The binding site on this endolysin poses a mixed chemical problem: nonpolar side chains and glycine-rich loops lie among acidic and basic residues, so a partner has to cover hydrophobic surface while accommodating the charges around it. The partner here is a helical minibinder of 66 residues. All structures and binding outcomes below come from prediction, and none has been measured.

Target sequence: MRVSDLAIRAIRHHEGVRLKPYQDAIGLWTVGVGHLIGDGKTLPEDWNRAFTSQEVDEILRKDLSRFEAGVERLCPDGLTQPRFDALVSISFNFGLGTLQRSSIRMKHNRGDFDGAADAFLLYNKAGGRILKGLVTRRQDERALYLS

Starting binder sequence: MSPDLERRGKALYDVFRFLTRDRDRRFKRMAAGFTDDELRQAVDYFFDLGLIGFVFALRDVLAARA

Each step makes one replacement in the binder and is judged against the best design so far.

## Step 1: G53T

G53T, in helix 4, is computed to be unfavorable and is not kept. Glycine only grazes target N93, and with threonine the binder cannot be placed reliably. A β-branched side chain may need more room than this position offers.

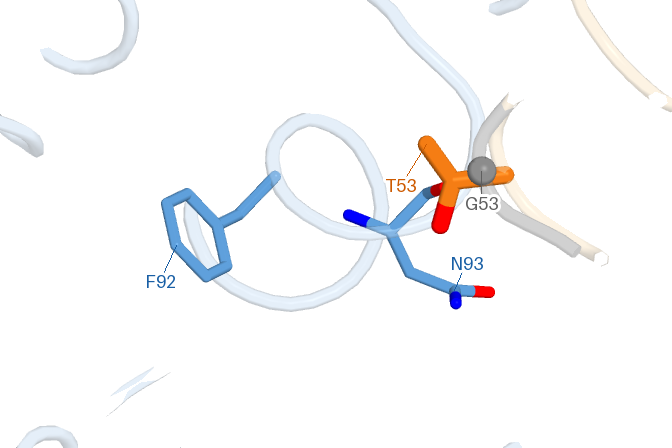
G53T is shown near target F92 and N93, with the old residue in gray, the new in orange and target residues in blue. Each close-up shows one of several predicted models, with close polar atoms joined by dashes; the description keeps to bonds found in a majority of the models.

## Step 2: R59E

R59E, also in helix 4, is expected to enhance affinity greatly and is carried forward. Arginine makes only marginal contact with target A126 and G127, whereas glutamate forms a hydrogen bond to the G127 backbone. A carboxylate can accept a bond from a backbone amide, and its charge probably also suits a target loop that carries K125 and R129.

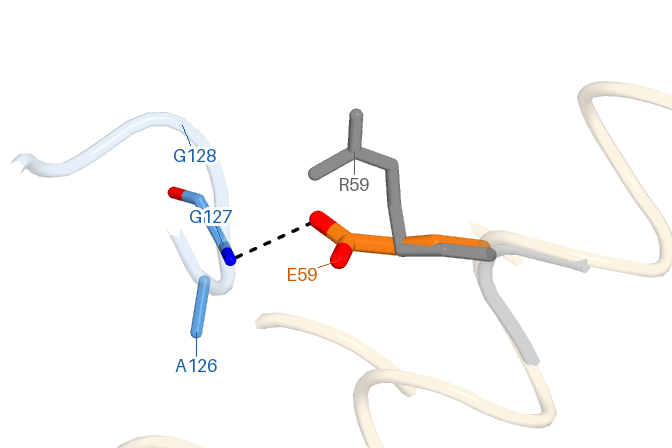
R59E is shown beside target A126, G127 and G128.

## Step 3: G53Y

With G53Y the modelled interface deteriorates sharply, so glycine stays. Its light contact with target N93 gives way to a complex with no dependable arrangement. Since threonine also fares poorly, helix 4 probably passes too close to the target here to admit bulk.

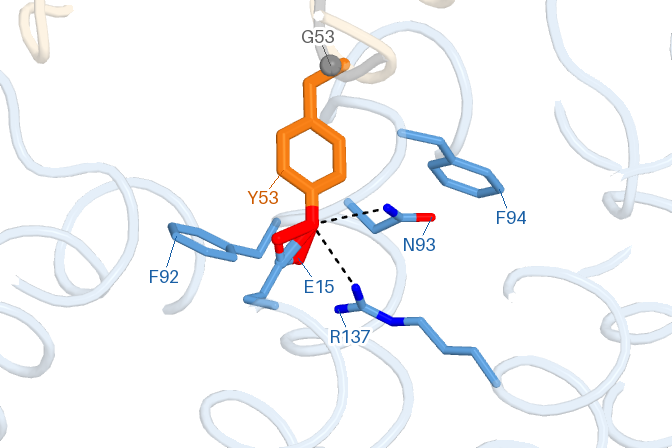
G53Y is shown among target E15, F92, N93, F94 and R137.

## Step 4: F56E

F56E, in helix 4, is computed to be strongly unfavorable and is set aside. Phenylalanine rests against target N93, F94, A126 and L134, while the glutamate variant has no well-defined binding mode. The likely cost is putting a charge, which prefers water, into a largely nonpolar patch.

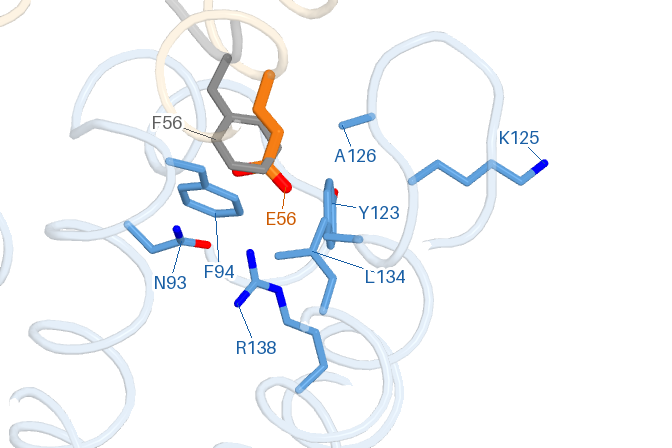
F56E is shown with target N93, F94, Y123, K125, A126, L134 and R138.

## Step 5: L51Y

L51Y, in the loop between helices 3 and 4, is expected to reduce affinity greatly, and leucine is retained. Leucine lies against target A25 and I26; with tyrosine, the binder's placement becomes uncertain. These aliphatic partners may fit a compact side chain better than a long, hydroxyl-tipped ring.

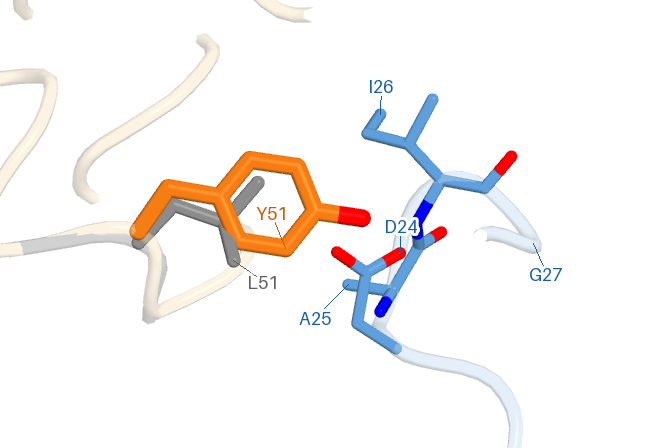
L51Y, laid onto the earlier design's pose, is shown with target D24, A25, I26 and G27.

## Step 6: V43R

V43R, in helix 3, is computed to be neutral and is not adopted. Valine skims target G127, whereas arginine settles against it, as binder F47 now does too. The added contact brings no evident benefit.

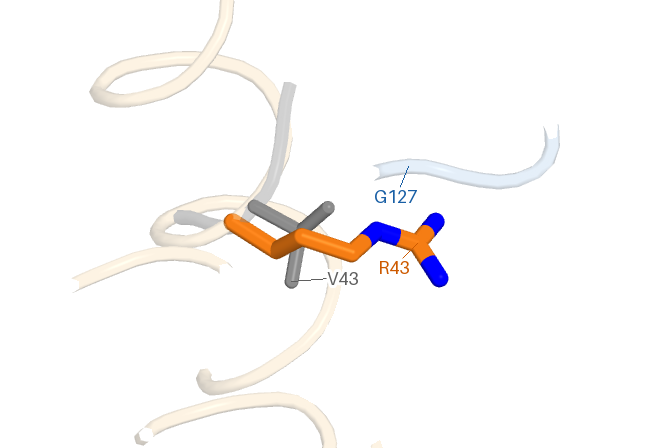
V43R is shown next to target G127.

## Step 7: D60H

D60H, in helix 4, makes the modelled interface deteriorate markedly and is dropped. Aspartate contacts target G97 and engages target R101 through a salt bridge and a backbone hydrogen bond. Histidine still touches both residues but loses the polar links, which suggests that contact alone cannot replace charge pairing.

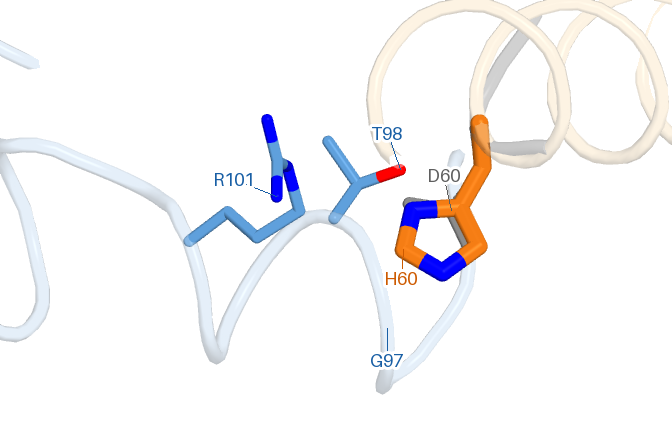
D60H is shown with target G97, T98 and R101.

## Step 8: F47W

F47W, in helix 3, is computed to be highly unfavorable, so phenylalanine remains. Its ring sits against target A126, R129 and L131, and the tryptophan variant yields no trustworthy complex. Both residues are aromatic, so the size or shape of the indole is the probable difficulty.

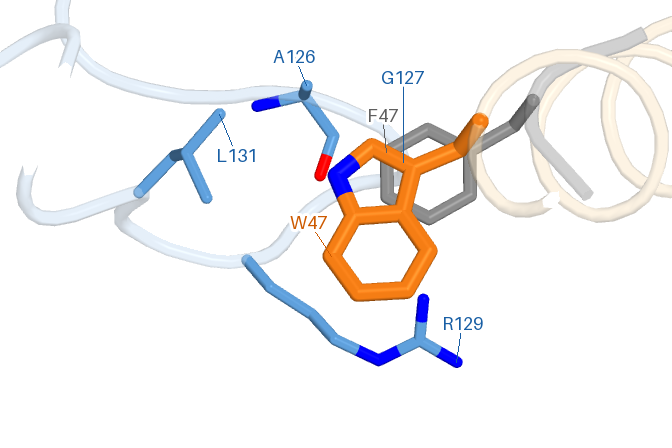
F47W is shown against target A126, G127, R129 and L131.

## Step 9: D60Q

D60Q is expected to reduce affinity substantially and is not kept. Glutamine preserves the contact with target G97 but none of aspartate's interactions with target R101. A neutral amide, although polar, appears to be a poor substitute for the carboxylate.

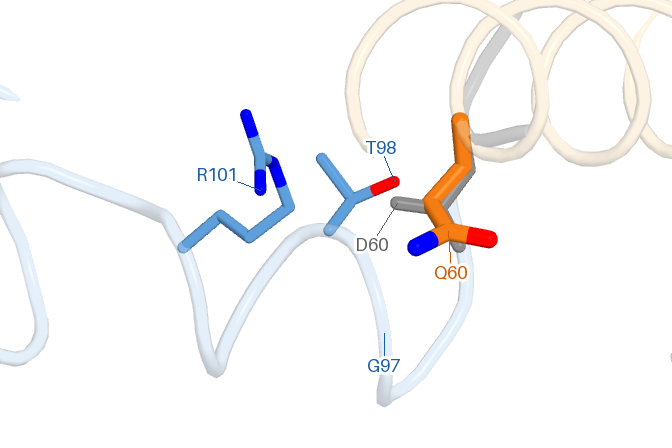
D60Q is shown near target G97, T98 and R101.

## Step 10: L19N

With L19N, in the loop after helix 1, the modelled interface improves, and this replacement joins R59E in the best design so far. Leucine leans on the acidic target residue D63, whereas asparagine forms a hydrogen bond to target R66. A small polar side chain plausibly suits this charged stretch of target helix better than a hydrocarbon does.

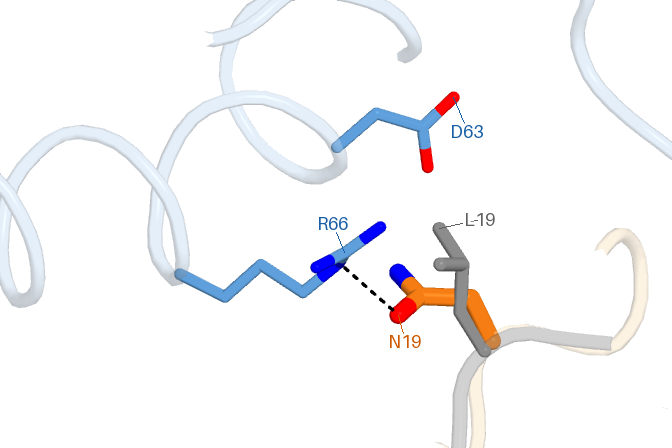
L19N is shown beside target D63 and R66.

## Step 11: L49G

L49G, in helix 3, is computed to be very unfavorable and is discarded. Leucine only brushes target A25 and I26, and glycine keeps a faint contact with A25. So small a change in contacts does not explain the outcome; glycine may instead destabilize the helix or the binder's own packing.

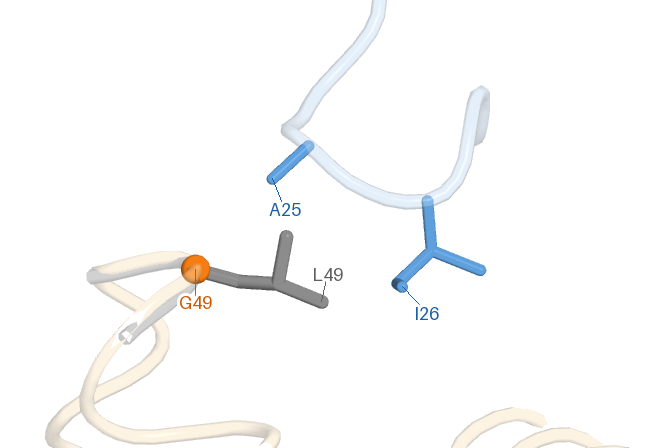
L49G is shown with target A25 and I26.

## Step 12: D60M

The modelled interface deteriorates severely with D60M, and aspartate again stays. In the best design so far, it contacts target G97, hydrogen-bonds to the backbone of target T98 and pairs with target R101. Methionine keeps only the G97 contact. As with histidine and glutamine, the missing negative charge is the likeliest cause.

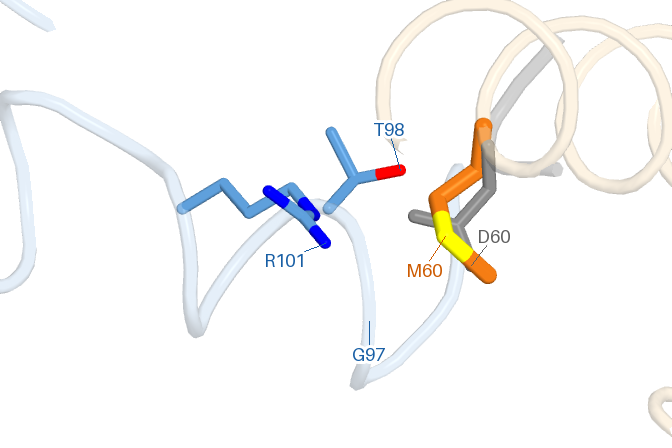
D60M is shown alongside target G97, T98 and R101.

## Step 13: F56L

F56L is expected to leave affinity about the same and is not carried forward. Leucine retains the contacts with target N93, F94 and A126 but loses L134. Elsewhere, binder N19 gains a hydrogen bond to the target D63 backbone, binder D24 a salt bridge with target R66, and binder D60 a hydrogen bond to target T98. An aliphatic side chain seems adequate here, although those gains may offset a small loss.

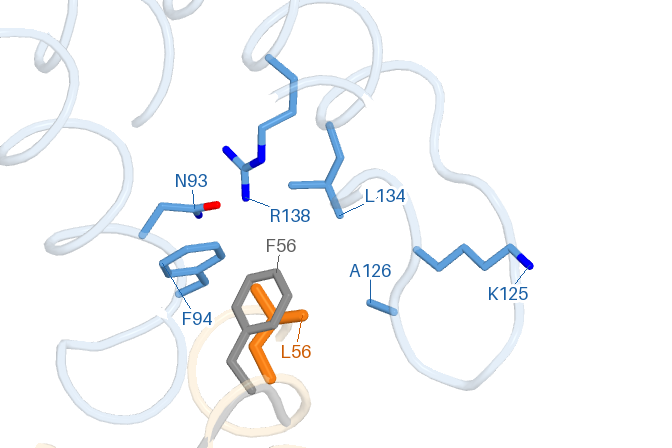
F56L is shown among target N93, F94, K125, A126, L134 and R138.

## Step 14: F56S

F56S is computed to be unfavorable and is set aside. Of phenylalanine's contacts, serine keeps just a glancing one with target A126. Binder N19 and D24 make the same gains as with leucine, so the poorer outcome probably reflects lost nonpolar packing.

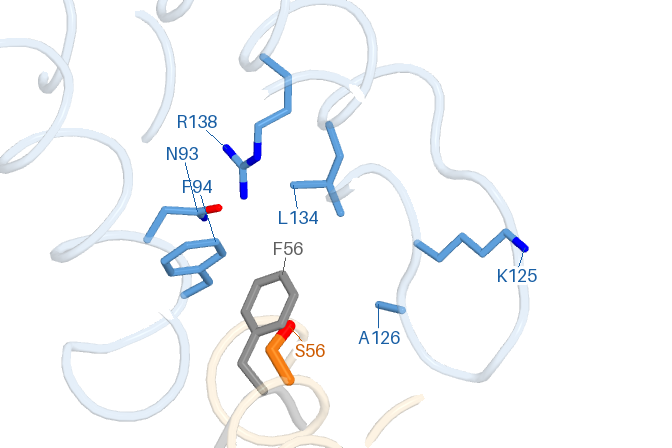
F56S is shown with target N93, F94, K125, A126, L134 and R138.

## Step 15: V55A

V55A, in helix 4, is expected to reduce affinity sharply, and valine is kept. Valine presses against target A126, while the alanine variant cannot be positioned with any certainty. A lone methyl group may be too short to support this target loop.

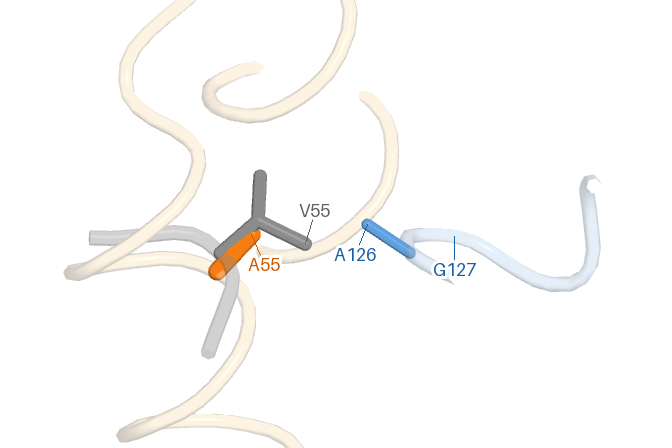
V55A is shown next to target A126 and G127.

## Step 16: F56D

With F56D the modelled interface deteriorates greatly, and the replacement is dropped. No reliable complex emerges once aspartate takes the place of the ring that meets target N93, F94, A126 and L134. Both acids fare worse than serine, suggesting that negative charge adds a penalty beyond the lost packing.

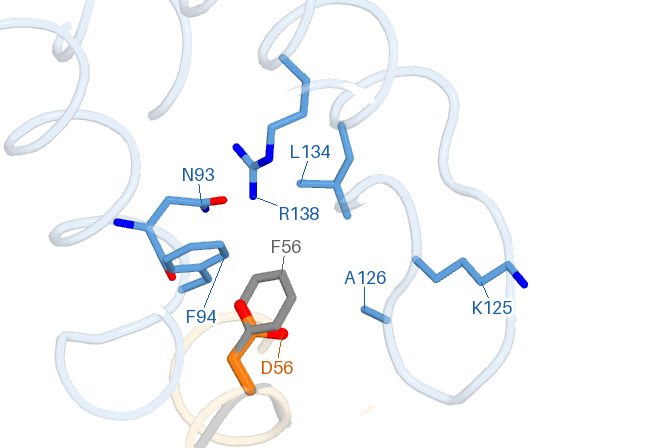
F56D, laid onto the earlier design's pose, is shown with target N93, F94, K125, A126, L134 and R138.

## Step 17: F18R

F18R, in the loop after helix 1, is computed to make little difference and is not adopted. Phenylalanine covers target L36, G38 and D39, whereas arginine scarcely reaches L36. Target R66 meanwhile loses its hydrogen bond to binder N19 and gains a salt bridge with binder D24. The ring's packing seems either dispensable or compensated.

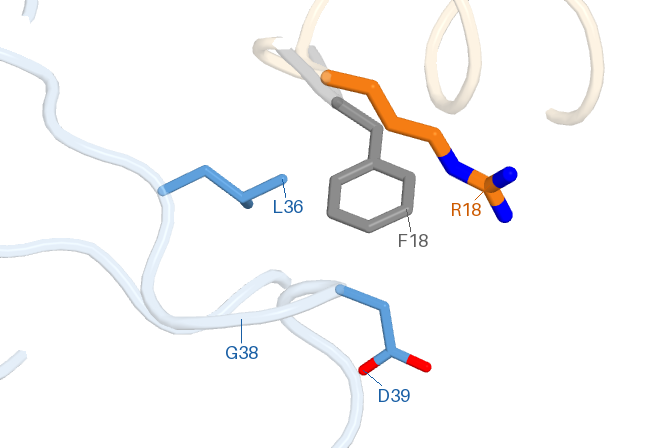
F18R is shown near target L36, G38 and D39.

## The best design and what the predictions favor

The best design overall carries R59E and L19N. It is computed to be far more favorable than the start, and its interface is predicted with confidence.

Final binder sequence: MSPDLERRGKALYDVFRFNTRDRDRRFKRMAAGFTDDELRQAVDYFFDLGLIGFVFALEDVLAARA

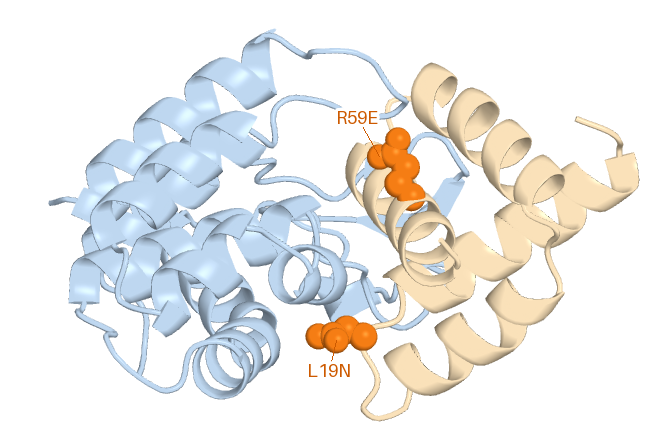
The whole final complex is shown with the target in pale blue, the binder in pale orange and the side chains that differ from the start as orange spheres.

The predictions favor closely fitted nonpolar side chains at binder positions 47, 51, 55 and 56. F47 and V55 meet the target loop around A126, and L51 meets target A25 and I26. Position 56, facing target F94, needs a sizeable hydrophobic residue, with phenylalanine and leucine about equal.

Around these, the predictions favor polar groups with specific partners: glutamate at 59 for the target G127 backbone, aspartate at 60 for target R101, and asparagine at 19 near target D63 and R66. Binder Y13 and R17 also bond to target D24 in the model, although no step tests them.

Arginine is tolerated at binder positions 18 and 43, without predicted benefit. The changes to avoid are added bulk at G53, larger aromatics at 47 or 51, trimming L49 or V55, small polar or acidic residues at 56, and loss of the carboxylate at 60.